# Side-chain swaps in a nanobody directed at a DUF2528 family protein

Target, a DUF2528 family protein from Oxalobacteraceae: MSNWTRYTLTYDDTCSDVVVDVREPASAETVALCTEINGFWSGADERIKEADGDVVLAVLEMLCRRALYEDLTSLNALHDFTVRGVEGWPLLDGSEGIKLVSTERIEFDGDVSVETEPVGDVA

Starting nanobody, numbered sequentially along the chain: EVQLVESGGGLVQAGGSLRLSCAASGSISSYSSMRWYRQAPGKQRELVASISSTGYIDYVDSVKGRFTISRDNAENTLYLQMNSLKPEDTAVYYCWDYRYGPGASEYWGQGTQVTVSS

Predicted complex (target, then binder):
Amino acid sequence: MSNWTRYTLTYDDTCSDVVVDVREPASAETVALCTEINGFWSGADERIKEADGDVVLAVLEMLCRRALYEDLTSLNALHDFTVRGVEGWPLLDGSEGIKLVSTERIEFDGDVSVETEPVGDVA
Amino acid sequence: EVQLVESGGGLVQAGGSLRLSCAASGSISSYSSMRWYRQAPGKQRELVASISSTGYIDYVDSVKGRFTISRDNAENTLYLQMNSLKPEDTAVYYCWDYRYGPGASEYWGQGTQVTVSS
């Protein structure tokens, strides 16, 4: 029986959460999958360096950003990653060892302030 | 466009063996995740076996120890070796290929009939 680890990733700028289950994160199989995912996108070496050599963490941090962006653009990141498919990503329905469990949509409910100034001739 | 063509189905007596093949047009890459599904008459299509892009293999419990999934990237072919066949294995077997490289897409084969007589 495989053991799963639940990661809650919080994008610091918005405090939005993405929850991901990963099958046996230290296993050779999971590391190989994450190495493949990380290698599809440019910047692979830098992401691994920033994650202190942990390619699973590198991929999960990238997934957090990508899933939040997907929710902004398609409004259904969960469906897109687990059913429809997203370029560079296996289906995240758990069948390959990564399951996207939930995303917290970014909300734009903060205050807006206004400043004005006259400007010269405008083209 | 990827085309998948299954072959190797047929009629076999219980306890017998069959080997299914699924020939893919174009290269099977490191970004190709493949599966066998089956659908018996009047039933929903169900997953039978999967092989990830990195070689991780999984099976539905009812076929564990009897079926073996494999793939040959040089021949662009997915296989399902089916041993110790039972009448309940009777179904149309479908090849599925999910390619998550550029332009991520899933592809289905046409299916091949497997009939296991008692």
């Amino acid at each position: 029986m495989s053991n799963w680890t639940r990661y809650t990733l919080t994008y610091d700028d918005t405090c939005s959460d993405v929850v991901v289950d990963v099958r046996e994160p230290a296993s050779a199989e999971t590391v190989a999958l994450c190495t493949e995912i990380n290698g599809f996108w440019s910047g692979a070496d830098e992401r691994i360096k920033e994650a202190d050599g942990d390619v699973v963490l590198a991929v999960l941090e990238m997934l957090c950003r990508r899933a939040l962006y997907e929710d902004l653009t398609s409004l259904n990141a969960l469906h897109d990653f687990t059913v429809r498919g997203v370029e560079g990503w296996p289906l995240l329905d758990g069948s390959e060892g990564i399951k996207l469990v939930s995303t917290e949509r970014i909300e734009f409910d903060g205050d807006v302030s206004v400043e004005t100034e006259p400007v010269g001739d405008v083209a | 466009e990827v085309q998948l063509v299954e072959s190797g189905g047929g009629l076999v007596q219980a306890g017998g063996s069959l080997r299914l093949s699924c020939a893919a047009s174009g290269s099977i890459s490191s970004y190709s995740s493949m599966r066998w599904y089956r659908q018996a008459p009047g039933k929903q299509r169900e997953l039978v076996a999967s092989i990830s892009s990195t070689g991780y293999i999984d099976y539905v419990d009812s076929v564990k120890g009897r079926f073996t999934i494999s793939r040959d990237n040089a021949e662009n072919t997915l296989y399902l070796q089916m041993n110790s066949l039972k009448p309940e294995d009777t179904a149309v077997y479908y090849c599925w290929d999910y390619r998550y490289g550029p332009g991520a897409s899933e592809y289905w084969g046409q299916g091949t009939q497997v009939t296991v007589s008692s």

All structures and outcomes reported here were computed, and none was tested experimentally.

## T54W

Swapping in T54W was predicted to make the nanobody a much weaker binder. Its CDR2 threonine had rested against target helix residues A32 and E36, whereas the tryptophan candidate could not be placed reliably. The indole was probably too bulky for a site so close to the helix.

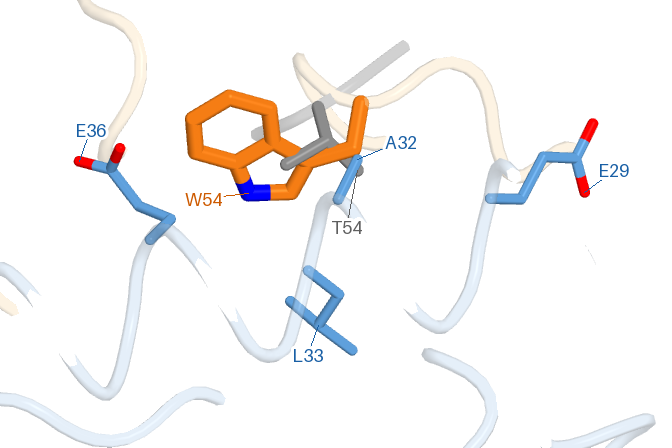
Binder swap T54W near target E29, A32, L33 and E36, with the old side chain gray, the new one orange and target residues blue. Throughout, dashed lines are the polar contacts of just the one model drawn; the discussion ignores those that don't recur across predictions.

## G101I

G101I had essentially no effect on predicted binding and was not kept. The CDR3 glycine had only grazed target F40, E87 and G88. Isoleucine packed against F40, but binder Y31 lost its own contact with that ring, so one hydrophobic contact may simply have replaced another.

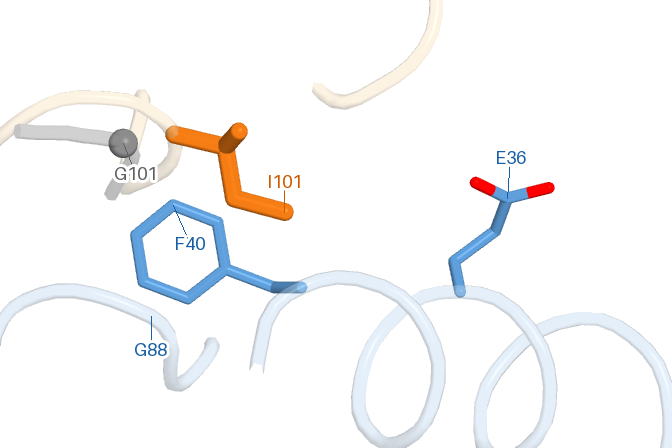
Binder swap G101I with target E36, F40 and G88.

## Y100N

Against Y100N, the best design so far held a large advantage in predicted binding. The CDR3 tyrosine had hydrogen-bonded to target E36, paired backbone to backbone with G88, and lain against G88, W89 and P90. Asparagine yielded no dependable complex, presumably because it could neither cover that loop nor reach across to E36.

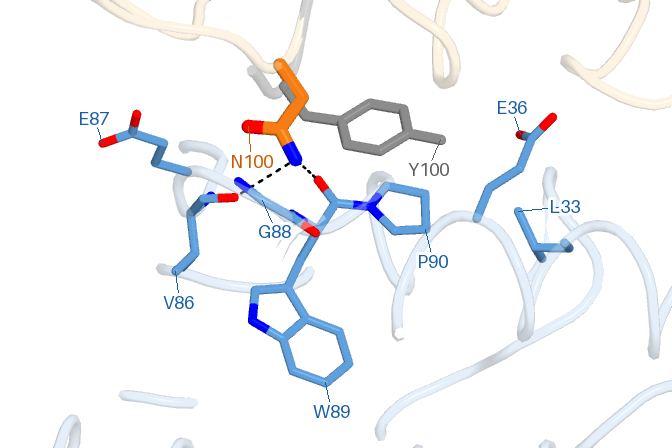
Binder swap Y100N with target L33, E36 and V86 through P90.

## R35L

R35L severely undermined the modelled interaction. The CDR1 arginine had formed a salt bridge with target D93 and a hydrogen bond with S95. Leucine can supply neither, which likely explained why the candidate had no well-defined binding position.

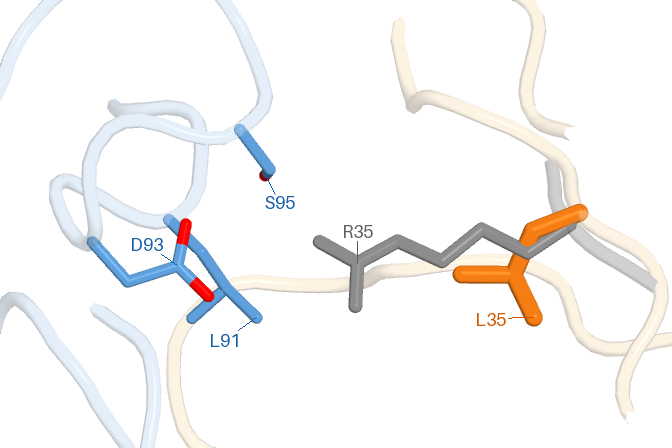
Binder swap R35L, laid onto the earlier design's pose, with target L91, D93 and S95.

## S33R

Introducing S33R sharply decreased the predicted affinity. The CDR1 serine had hydrogen-bonded to target E96. Although arginine would complement that glutamate in charge, no convincing complex emerged. It may have been too long for the space, or poorly tolerated so near binder R35.

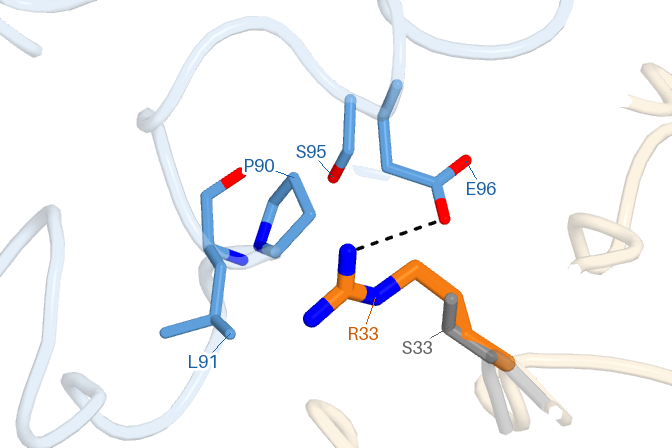
Binder swap S33R with target P90, L91, S95 and E96.

## Y98H

Swapping in Y98H gave a stronger predicted binder, which became the best design so far. The CDR3 tyrosine had contacted target G85, P90 and L91 and hydrogen-bonded to the backbone of V86 and W89. Histidine retained only the packing against P90 and L91.

Elsewhere, binder R35 exchanged its hydrogen bond to target S95 for a salt bridge with E96, and binder S50 bonded to the S95 backbone. Binder T54 gained contact with target L33, while binder Y56 lost contact with target E29. The smaller ring may have let the nanobody settle more favorably.

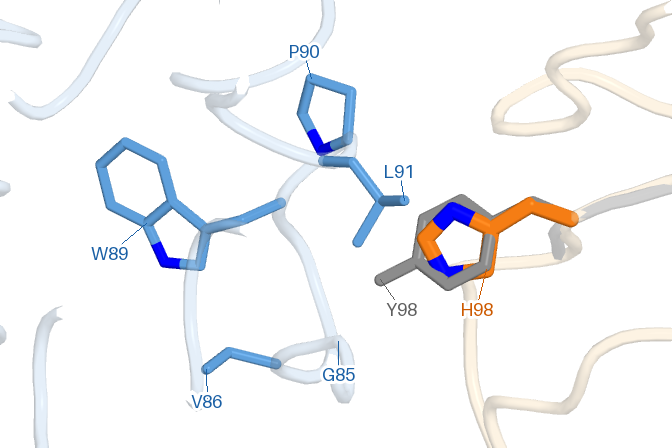
Binder swap Y98H with target G85, V86, W89, P90 and L91.

## S33Q on the Y98H background

S33Q was unfavorable for predicted binding and was discarded. Glutamine preserved the serine's hydrogen bond to target E96, added one to the L91 backbone, and packed against P90, L91 and E96. However, binder R35 reverted from its E96 salt bridge to the S95 hydrogen bond, and binder Y56 lost contact with target S95. These costs to its neighbors may have outweighed the gains.

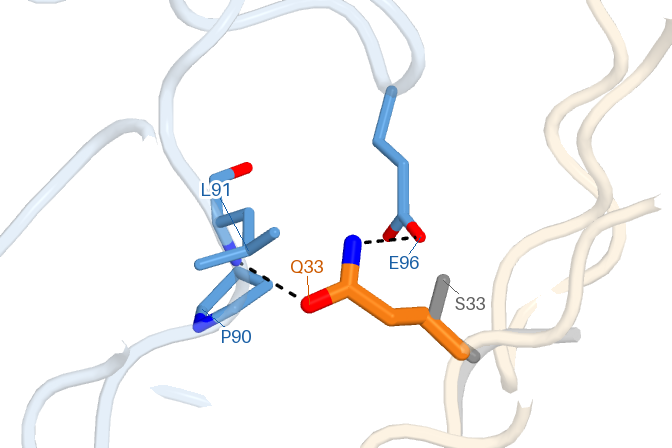
Binder swap S33Q with target P90, L91 and E96.

## Y56S

Compared with Y56S, the best design so far was strongly favored in predicted binding. At this stage the CDR2 tyrosine hydrogen-bonded to target R23 and lay against R23, S95, E96 and G97. Serine offered a hydroxyl without the ring's reach or surface, a plausible reason why its complex could not be modelled with confidence.

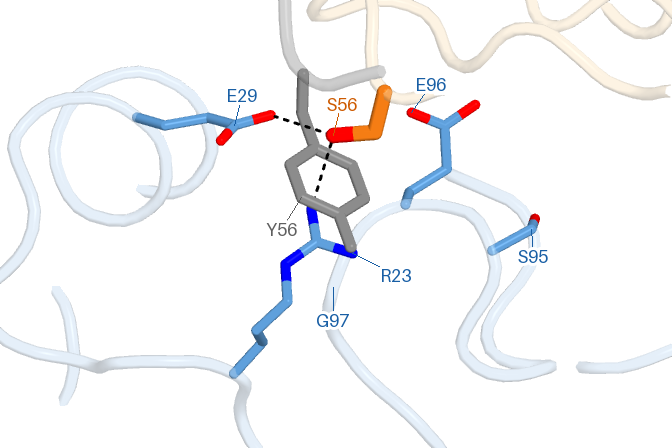
Binder swap Y56S with target R23, E29, S95, E96 and G97.

## Y56T

With Y56T, the computed interaction was likewise badly undermined, and the binding position was again uncertain. Threonine's extra methyl group evidently could not replace the tyrosine's packing against target R23 and the S95–G97 loop. Together, these swaps suggested that a short hydroxyl-bearing side chain was insufficient here.

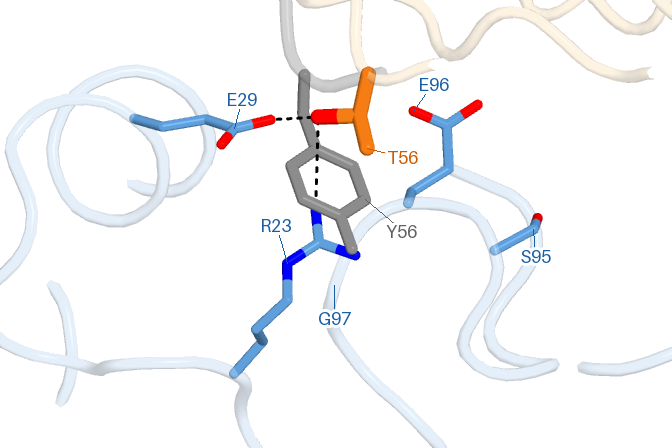
Binder swap Y56T with target R23, E29, S95, E96 and G97.

## D58N

Introducing D58N increased the predicted affinity, and the swap was carried forward alongside Y98H. Aspartate and asparagine at this CDR2 position both merely brushed target S95, so contacts did not explain the gain. Removing a negative charge may have eased repulsion from nearby target D93 and E96.

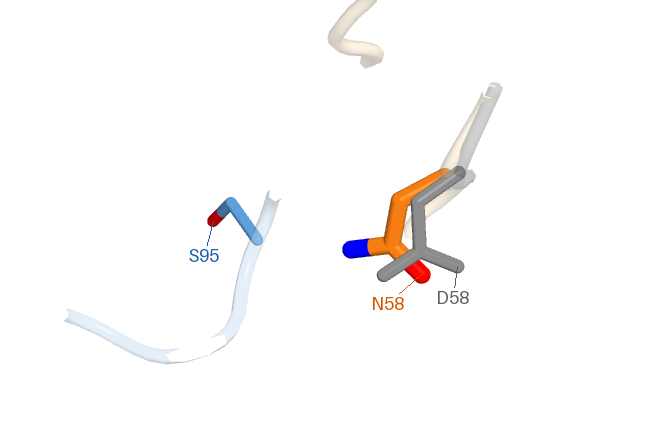
Binder swap D58N with target S95.

## E106Q

Swapping in E106Q produced a much stronger predicted binder and a new best design so far. The CDR3 glutamate had made no persistent contact, whereas glutamine hydrogen-bonded to the backbone of target V83 and R84. Unlike a carboxylate, an amide can donate hydrogen bonds to backbone carbonyls. Shedding another negative charge may also have suited this acidic target.

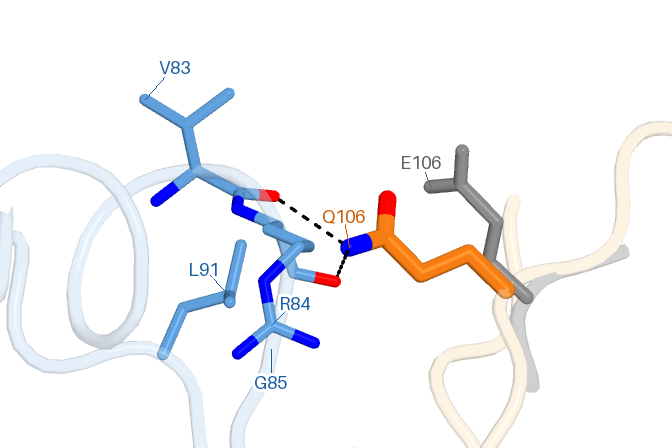
Binder swap E106Q with target V83, R84, G85 and L91.

## R35M

R35M was highly unfavorable for predicted binding. The arginine now formed salt bridges with target D93 and E96, and methionine left the complex without a reliable arrangement. As with leucine, an uncharged, hydrophobic side chain appeared unable to stand in for a positive charge facing these carboxylates.

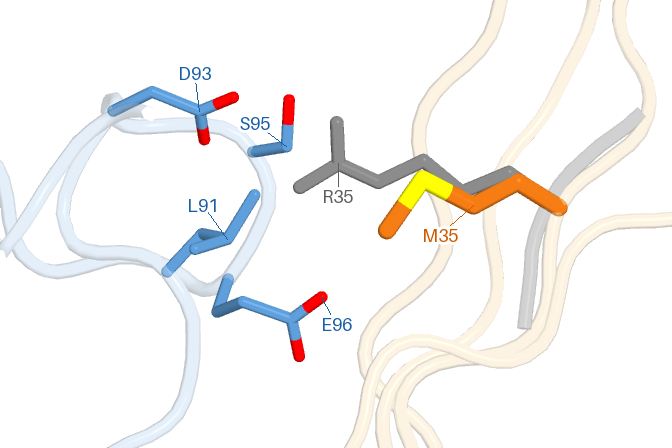
Binder swap R35M, laid onto the earlier design's pose, with target L91, D93, S95 and E96.

## S33Q on the Y98H, D58N and E106Q background

Here S33Q roughly tied with the best design so far in predicted binding, and serine was retained. Glutamine again kept the hydrogen bond to target E96 and added the same contacts around P90 and L91. Binder Y100 lost its packing against target E36, but binder R35 kept its salt bridges, which may explain why the earlier penalty did not recur.

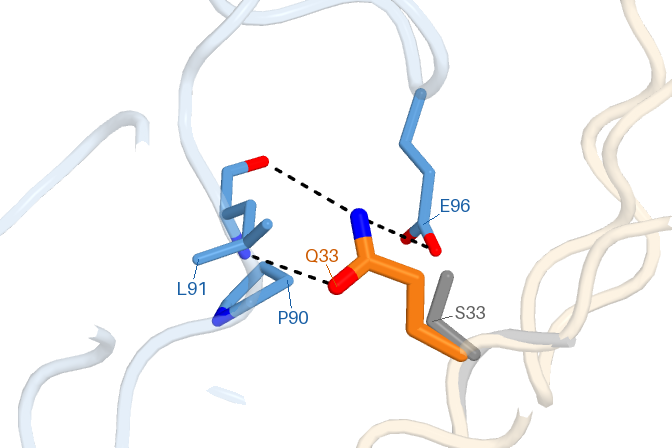
Binder swap S33Q with target P90, L91 and E96.

## Q106W

Q106W undermined the predicted interaction and was not adopted. The glutamine's hydrogen bonds to the backbone of target V83 and R84 disappeared, and the nanobody took up a different orientation in which tryptophan only skimmed target E96. The site seemed to suit a slender amide better than a bulky ring.

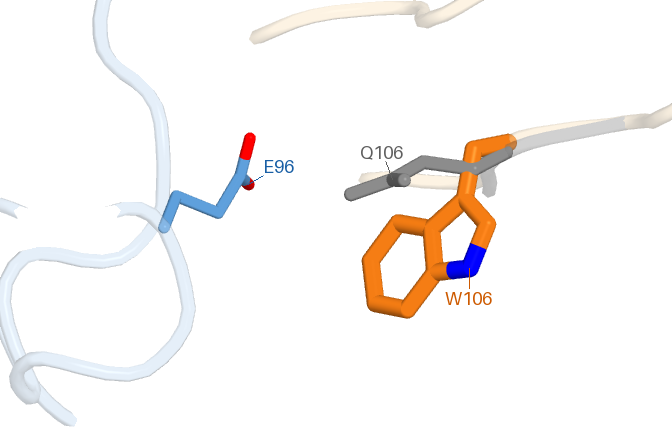
Binder swap Q106W with target E96, the old binder laid onto the new pose.

## S105A

Introducing S105A left the predicted affinity about the same, and the swap was not kept. Neither serine nor alanine at this CDR3 position made lasting contact with the target, so the hydroxyl appeared dispensable.

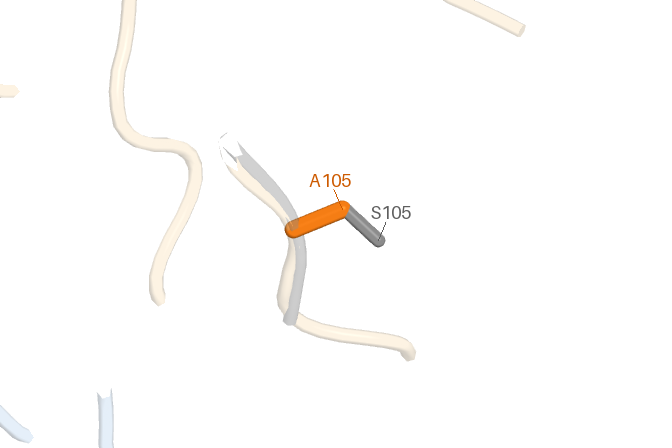
Binder swap S105A, with no target residue close enough to be drawn.

## The resulting design and the target's preferences

The best design overall combined D58N, Y98H and E106Q. It was predicted to bind far better than the starting nanobody, through a confidently modelled interface.

Final nanobody: EVQLVESGGGLVQAGGSLRLSCAASGSISSYSSMRWYRQAPGKQRELVASISSTGYINYVDSVKGRFTISRDNAENTLYLQMNSLKPEDTAVYYCWDHRYGPGASQYWGQGTQVTVSS

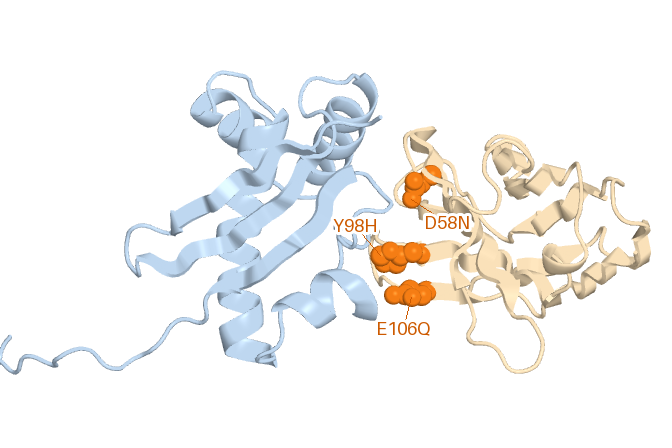
The final complex, with the target pale blue, the binder pale orange and side chains that differ from the start as orange spheres.

The predictions favored an interface carried by binder R35, Y56 and Y100. Position 35 called for a positive charge facing target D93 and E96. Positions 56 and 100 favored tyrosine, which offered both a broad ring and a hydrogen bond, the former at target R23 and the latter between E36 and the G88–P90 loop.

Around these anchors, the models preferred histidine over tyrosine at binder position 98, against target P90 and L91. Neutral amides were better than acids at binder positions 58 and 106, with Q106 bonding to the target's V83–R84 backbone. Small polar residues suited binder position 33, beside target E96, and position 54, against the helix at target A32 and L33. Binder positions 101 and 105 tolerated the swaps tried without benefiting.

The predictions argued against shortening Y56 or Y100, making position 35 hydrophobic, placing arginine at 33, or putting tryptophan at 54 or 106. Extra contacts alone did not improve predicted binding, particularly when neighboring residues lost theirs.